Interviewer: An arginine stands among aromatic side chains on a helix of our target, a globin from Propionibacteriaceae. The binder is an antibody Fv, numbered sequentially along each chain.

The target sequence is: MLGTADAYDAQSYFDKVGGHDTFAKLIGVFFDGVKDDPELLAMYSHDMVGAEERLLQFFEQYWGGPMTYSRTRGAPRLKMRHMPYKVTPRMRDHWLGCMHRAVTSVELPAEEEFWMRDYIERAADFLVNADE

The starting design is: VH: QVQLVQSGAEVKKPGASVKVSCKGSGYTFKFFAIHWVRQAPGQRLEWIGEILTGDGLTKYNQKFKGRVTLTVDISASTAYMELSSLRSEDTAVYYCARDLVRRDKLRALDIWGQGTLVTVSS VL: DVVMTQSPLSLPVTPGEPASISCRSSQSLLDSDGNTQLNWYLQKPGQSPQLLIYGVSNRASGVPDRFSGSGSGTDFTLKISRVEAEDVGVYYCMQSLQTPYTFGQGTKVEIK

Folding the sequences together gives this model.
Amino acid sequence: MLGTADAYDAQSYFDKVGGHDTFAKLIGVFFDGVKDDPELLAMYSHDMVGAEERLLQFFEQYWGGPMTYSRTRGAPRLKMRHMPYKVTPRMRDHWLGCMHRAVTSVELPAEEEFWMRDYIERAADFLVNADE
Amino acid sequence: QVQLVQSGAEVKKPGASVKVSCKGSGYTFKFFAIHWVRQAPGQRLEWIGEILTGDGLTKYNQKFKGRVTLTVDISASTAYMELSSLRSEDTAVYYCARDLVRRDKLRALDIWGQGTLVTVSS
Amino acid sequence: DVVMTQSPLSLPVTPGEPASISCRSSQSLLDSDGNTQLNWYLQKPGQSPQLLIYGVSNRASGVPDRFSGSGSGTDFTLKISRVEAEDVGVYYCMQSLQTPYTFGQGTKVEIK
Repeated sequence: MLGTADAYDAQSYFDKVGGHDTFAKLIGVFFDGVKDDPELLAMYSHDMVGAEERLLQFFEQYWGGPMTYSRTRGAPRLKMRHMPYKVTPRMRDHWLGCMHRAVTSVELPAEEEFWMRDYIERAADFLVNADE
Repeated sequence: QVQLVQSGAEVKKPGASVKVSCKGSGYTFKFFAIHWVRQAPGQRLEWIGEILTGDGLTKYNQKFKGRVTLTVDISASTAYMELSSLRSEDTAVYYCARDLVRRDKLRALDIWGQGTLVTVSS
Repeated sequence: DVVMTQSPLSLPVTPGEPASISCRSSQSLLDSDGNTQLNWYLQKPGQSPQLLIYGVSNRASGVPDRFSGSGSGTDFTLKISRVEAEDVGVYYCMQSLQTPYTFGQGTKVEIK
């Protein structure tokens, strides 16, 4: 199914895919991949537990779940908080590899999978802040 | 059904700022990026920047960096473009446009607003 | 920036005749996924641009099949098999491979 002009009810996404348990698995598998990727591991090594918690809260909120991220981290300076590191095109590709594998692992319905993969690719491109 | 409706024409003096709005309807606003493109009289179309409406991430044409700010109000399904330090060369029609979302990752601007004429004159 | 160059810049046509517009990019528009990020827009007099063709050869919804796109790498062509009066306006090619996205100069198609 290709992306369509028909409205998708984004507020229902979180519950439709299984809520917290699905997102916790998604982010957990992502960080398992990070641990196996020396370049990404170096980027996250100082506070991996905190990074996992922040990313989980952000994804849950983005997809219609709890507003915990905004409540605990303040107004939307999300760009600066998501990118504490130099993010090169190479680092983006490694990040995307881990994230796409994580999306596969949670077995989303086809439409929800499409919107998730589209978002992570676009967001990753926007967060590149350094040349190689 | 799917449409982008922009705010009305503006007349500004050099040095002022202008803020143009773009309201989306008939689709899931946060899932599509909004682009801004302008066209000065008799000139080609010129890309200004884009915003991921769901989280506010932006990319700008370097030509406008420092003078343009793209923002979004998700609850109002509305994107904004603010251009500061206006000059006569900024006289143009400003368009918002929606980024086409496709599985094959082809990128294009499939829905355009009606355009907003901004005139900068002393 | 990727430079997009169109020719001709002015194209007077007789209704019922074919028309062909060339677009050349300063670099290949092929991306790492195997897609070529070249699009065509029509701006009718007094109107916003409208998408005609995306990804070189795909017609946007509602676009008549007399419009076709072709090309690869750096050379692209938009063809109108039988020009109609409603086809008048300025045609732009656009690359969506890398920011800033850039447009050609435009080709003004008009009835002679």

Designer: That arginine is target R122, and the antibody meets it with VH rather than VL. Every structure and outcome here is computed, and none has been measured experimentally. Each candidate is compared with its parent, the best design so far.

Interviewer: What do VH F to R at position 31 and E to L at position 50 do to affinity?

Designer: They lower predicted affinity sharply. In the parent, VH F31 nestles among target Y8, A10, W63 and W115, while VH E50 lies against target F126. The candidate cannot be placed reliably. A charge probably suits that aromatic pocket poorly, though either mutation could be responsible.

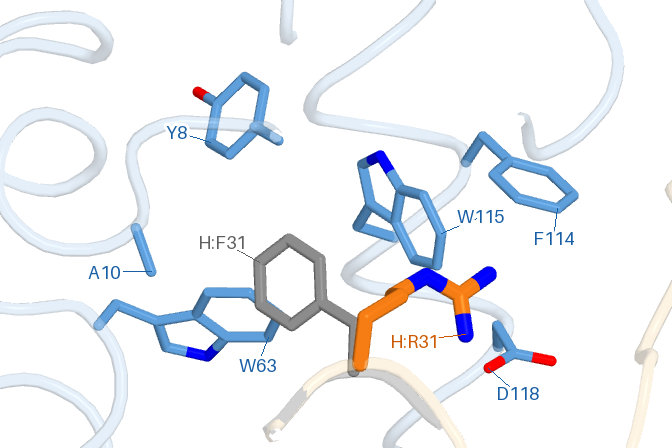
VH F to R at position 31 is overlaid on the parent's pose, old side chain gray and new orange, with target residues including Y8, W63 and W115 in blue. The close-ups each come from a single predicted structure, whose polar contacts are dashed; the text counts only contacts that most of the models share.

Interviewer: Does VH A to N at position 33 hurt binding?

Designer: No, it is predicted to help, and this becomes the parent. The alanine only grazes target R122, whereas asparagine reaches target F126. That reach may outweigh losses elsewhere, including a backbone hydrogen bond from VH L100 to target R122.

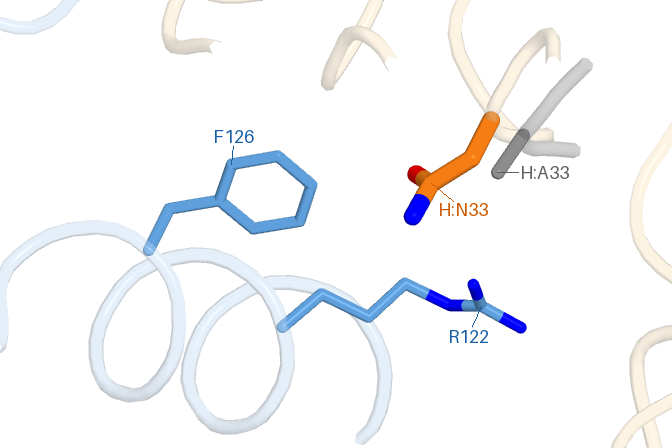
VH A to N at position 33 appears beside target R122 and F126.

Interviewer: Does the candidate with VH E to M at position 50 and D to Y at position 99 lose affinity?

Designer: Yes, the predicted loss is large. In this parent, VH E50 rests on target F126 and VH D99 has no consistent partner. No dependable pose emerges for the candidate, so the contacts cannot explain why replacing these acids costs so much.

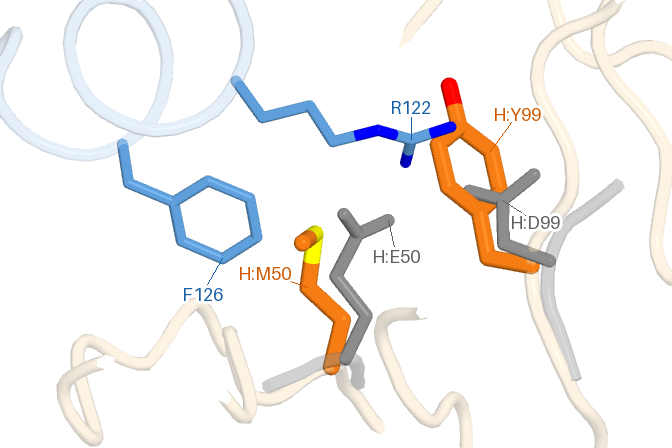
VH E to M at position 50 and D to Y at position 99 are overlaid on the parent's pose near target R122 and F126.

Interviewer: Is VH L to F at position 52, with D to L at position 55, an upgrade or a downgrade?

Designer: A predicted upgrade, and both carry forward. Phenylalanine keeps the leucine's contacts with target R122, A123 and F126 and adds Y119. VH position 55 trades a hydrogen bond to target Y119 for nonpolar contact with target F58, Y119 and A123. Together they seem to cover this hydrophobic patch better.

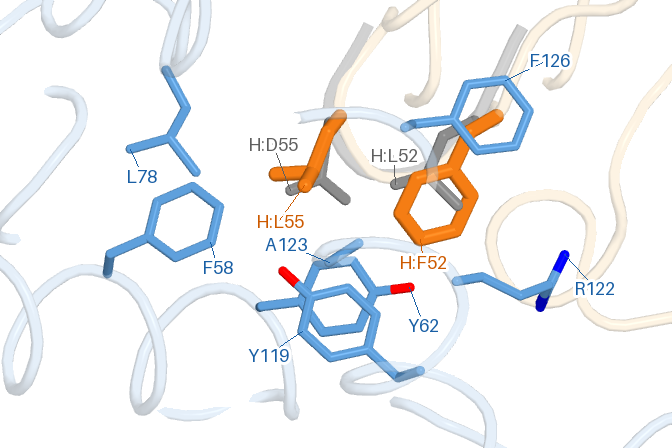
VH L to F at position 52 and D to L at position 55 face target F58, Y119, A123 and F126.

Interviewer: Any binding benefit from VH F to L at position 52 with V to I at position 101?

Designer: None, the pair is a predicted liability. Leucine gives up target Y119, and VH N33 loses target F126. Isoleucine keeps the valine's contacts with target F114 and W115 and adds D118. Losing the ring may be the cost, but that mutation is not isolated.

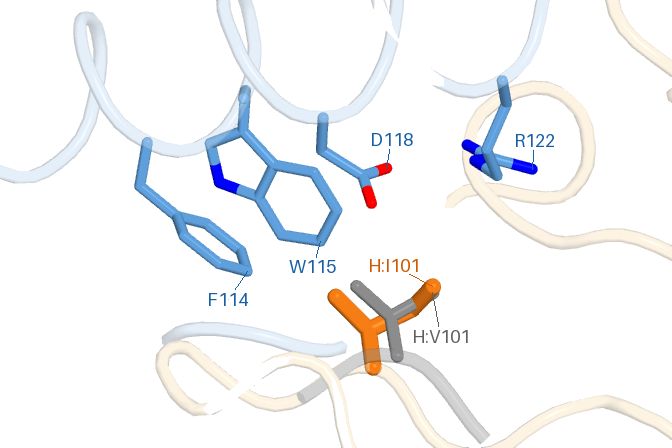
VH V to I at position 101 appears with target F114, W115 and D118.

Interviewer: Do VH L to R at position 100 and R to M at position 102 make a weaker binder?

Designer: A stronger one by prediction, and it becomes the parent. Both positions only brush the target: VH 100 moves from target T4 to R122, and VH 102 from target L2, G3 and F114 to F114 and R122. The benefit may be indirect, since VH T28 gains backbone hydrogen bonding to target D6 and VH F32 settles against that same residue.

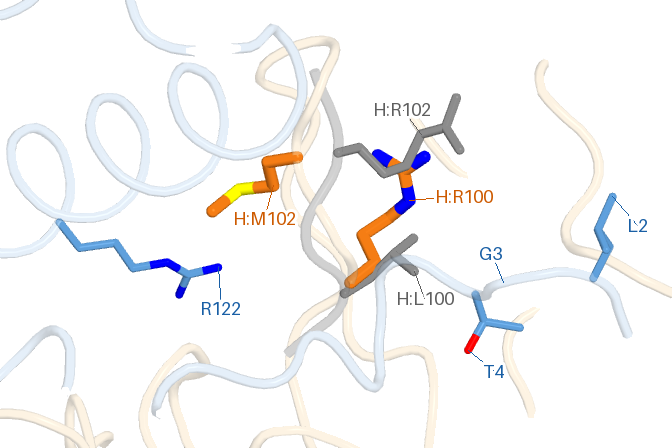
VH L to R at position 100 and R to M at position 102 appear with target L2, G3, T4 and R122.

Interviewer: What happens to affinity with VH F to I at position 31 and F to R at position 32?

Designer: Predicted affinity holds about steady, so the parent stays. Isoleucine retains target W63 and W115 but loses Y8 and A10. Arginine replaces ring contacts to target D6 and W115 with a salt bridge to D6, while VH D99 loses its bridge to target R122. Gains and losses may cancel.

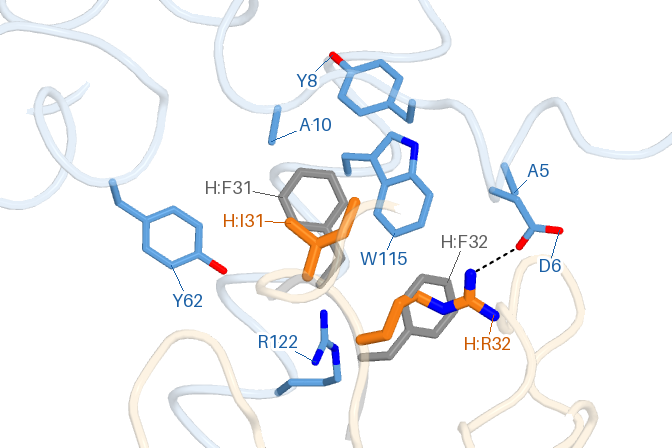
VH F to I at position 31 and F to R at position 32 appear with target D6, Y8, A10 and W115.

Interviewer: Does VH V to N at position 101 hurt binding?

Designer: Yes, modelled binding suffers. Valine touches target F114 and W115, but asparagine keeps only F114, and the bridge from VH D99 to target R122 disappears. A polar amide seems a poor match for those rings.

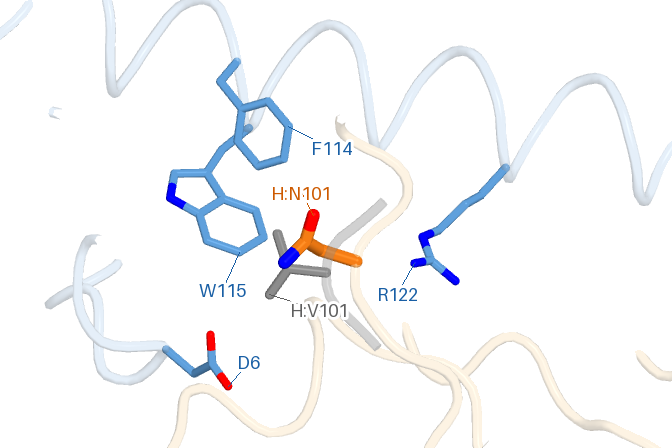
VH V to N at position 101 appears with target F114, W115 and R122.

Interviewer: Is affinity lost with VH F to N at position 31 and L to D at position 55?

Designer: Yes, predicted affinity falls steeply, and the pose is uncertain. In the parent, VH F31 occupies the aromatic pocket and VH L55 lies against target F58, L78, Y119 and A123. Polar replacements probably sacrifice hydrophobic contact at both patches.

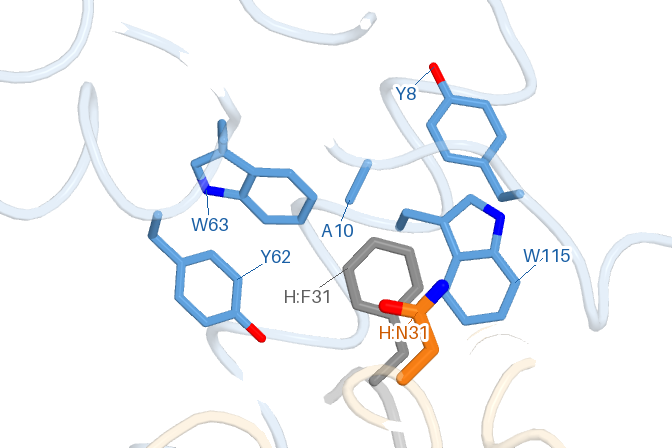
VH F to N at position 31 is overlaid on the parent's pose among target Y8, A10, W63 and W115.

Interviewer: Is VH R to T at position 103 an upgrade or a downgrade?

Designer: Neither, it is a predicted sideways move and is not kept. The salt bridge to target E111 goes, but threonine stays on target F114 and adds D118. Some contacts with target D6 fade while VH K105 pairs with target E121, so the arginine's bridge appears replaceable.

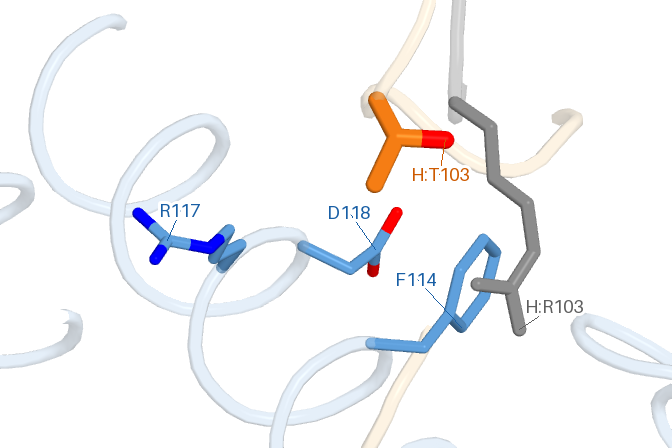
VH R to T at position 103 appears near target F114, R117 and D118, with the parent overlaid on the candidate's pose.

Interviewer: Any benefit from VH D to V at position 99?

Designer: None, it is computed to weaken binding. Aspartate forms a salt bridge with target R122, whereas valine finds no stable partner. The antibody shifts, loosening contacts with target D6, F114 and F126. The acid may help set the pose, although an earlier candidate loses that bridge without a net cost.

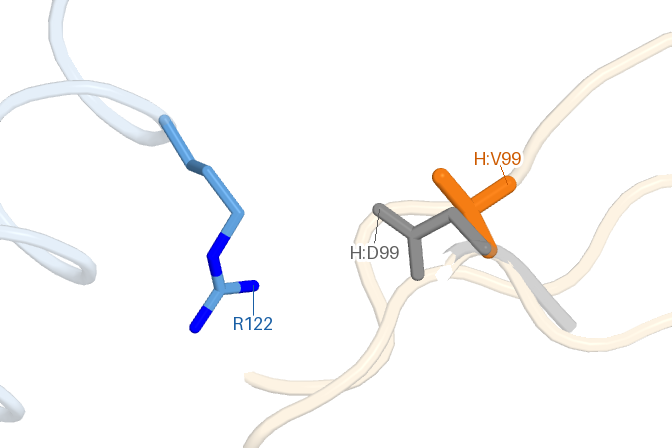
VH D to V at position 99 appears beside target R122.

Interviewer: Would VH F to P at position 52 and R to S at position 107 make this a weaker binder?

Designer: Yes, far weaker in the prediction, with no trustworthy pose. VH F52 spans target Y119, R122, A123 and F126, while VH R107 merely skims target D125. Proline removes the ring and may distort the loop, making it the likelier cause, though the two are not separated.

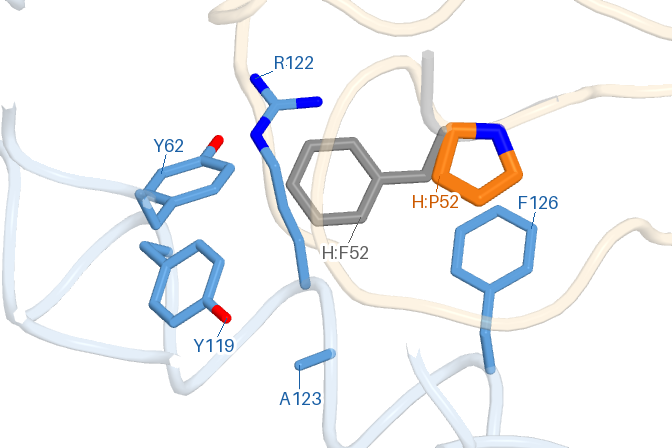
VH F to P at position 52 is overlaid on the parent's pose beside target Y119, R122, A123 and F126.

Interviewer: What does VH T to L at position 28 do to affinity?

Designer: It lowers predicted affinity. Threonine hydrogen-bonds to the target backbone at D6 and Y8, while leucine simply leans on target A5 and Y8. This loop's exposed backbone seems to prefer a small polar partner over hydrophobic bulk.

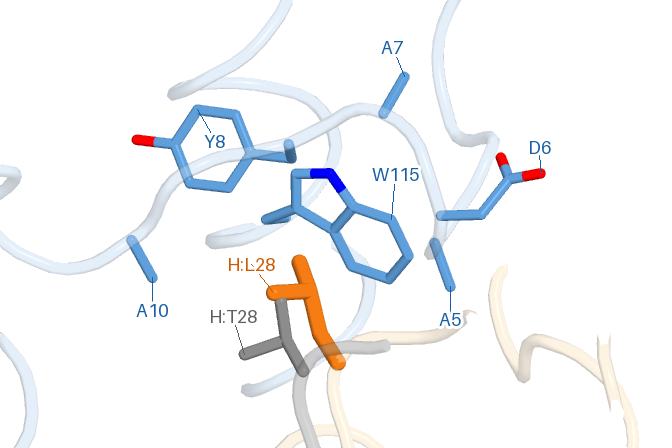
VH T to L at position 28 appears with target A5, D6, A7 and Y8.

Interviewer: Do VH F to R at position 32 and R to N at position 103 hurt binding?

Designer: No, expected binding is essentially unchanged, and the parent stays. The new arginine leaves target W115 and pairs with target D6, but sits near the like charge of target R122. Asparagine loses the bridge to target E111, yet hydrogen-bonds to the backbone of target F114 and touches D118. These trades appear to balance.

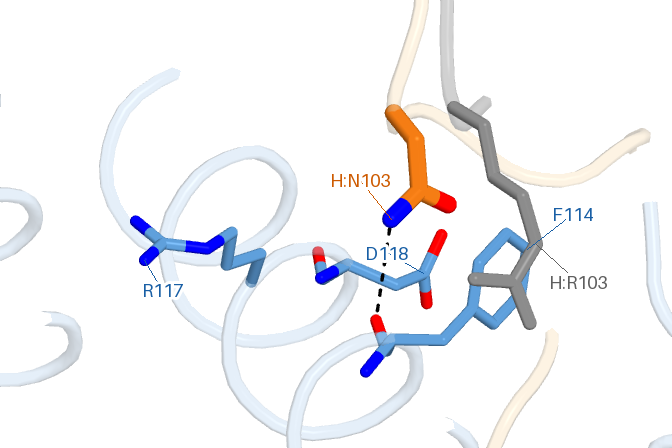
VH R to N at position 103 appears near target F114, R117 and D118, with the parent overlaid on the candidate's pose.

Interviewer: Does the candidate with VH F to K at position 32 and G to W at position 54 lose affinity?

Designer: Yes, the computed loss is large. Lysine touches target A5 in place of D6 and W115. Glycine hardly reaches target Y62, while tryptophan meets target F58, Y62 and P76. Meanwhile VH T28 slips from target D6 to A5, and VH N33 loses its hydrogen bond to target R122. The added bulk may displace its neighbours, though the lysine could contribute.

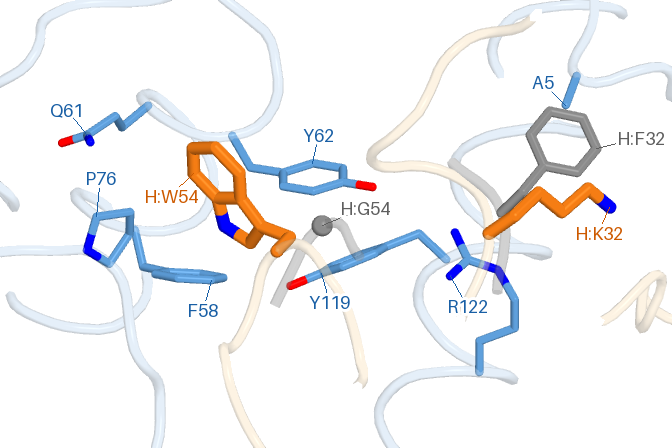
VH F to K at position 32 and G to W at position 54 appear with target A5, F58, Y62 and P76.

Interviewer: Is VH N to W at position 33 an upgrade or a downgrade?

Designer: A predicted downgrade. Asparagine hydrogen-bonds to target R122 and touches F126, whereas tryptophan only rests against R122. The pose moves, breaking hydrogen bonds from VH T28 to target D6 and from the VH F31 backbone to target R122. The ring is probably too large here.

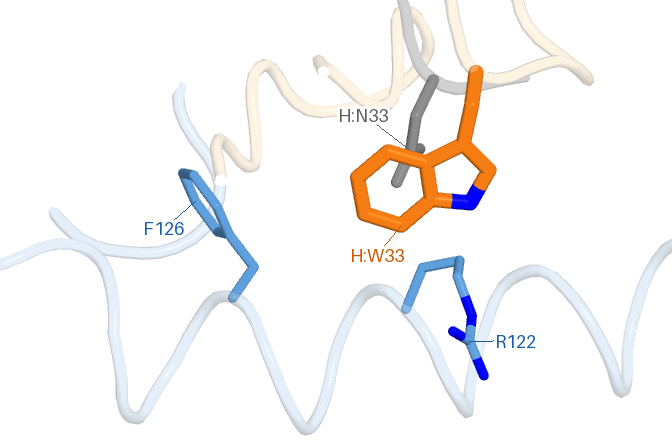
VH N to W at position 33 appears beside target R122 and F126.

Interviewer: Which design comes out best overall?

Designer: The current parent, which has a confidently modelled interface and is predicted to bind far better than the start. Its VH carries A to N at position 33, L to F at 52, D to L at 55, L to R at 100 and R to M at 102.

Its sequence is: VH: QVQLVQSGAEVKKPGASVKVSCKGSGYTFKFFNIHWVRQAPGQRLEWIGEIFTGLGLTKYNQKFKGRVTLTVDISASTAYMELSSLRSEDTAVYYCARDRVMRDKLRALDIWGQGTLVTVSS VL: DVVMTQSPLSLPVTPGEPASISCRSSQSLLDSDGNTQLNWYLQKPGQSPQLLIYGVSNRASGVPDRFSGSGSGTDFTLKISRVEAEDVGVYYCMQSLQTPYTFGQGTKVEIK

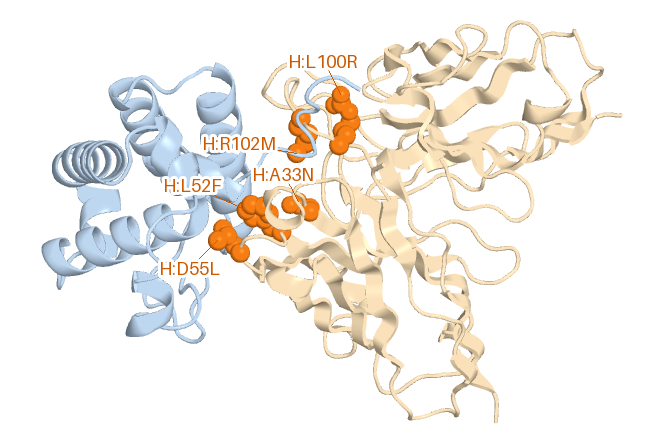
The whole final complex shows the target in pale blue and the binder in pale orange, with side chains that differ from the start as orange spheres.

Interviewer: So what does this target want from a binder?

Designer: The predictions favor hydrophobic contacts around a polar centre. At that centre, target R122 takes an acid at VH 99 and a modest hydrogen-bonding side chain at VH 33. Around it, they favor phenylalanine at VH 52 together with leucine at VH 55 over target Y119 and A123, valine at VH 101 against target F114 and W115, and a hydrophobic residue at VH 31 beside target W63 and W115. Threonine at VH 28 secures the backbone of the target's D6 loop.

VH 103 accepts threonine, and VH 32 tolerates arginine in the pairings seen. The predictions argue against polar replacements on the hydrophobic patches, leucine at VH 28, removing the acid at VH 99 and a bulky ring at VH 33. Proline at VH 52 and tryptophan at VH 54 also look worth avoiding, though that evidence comes only from paired mutations.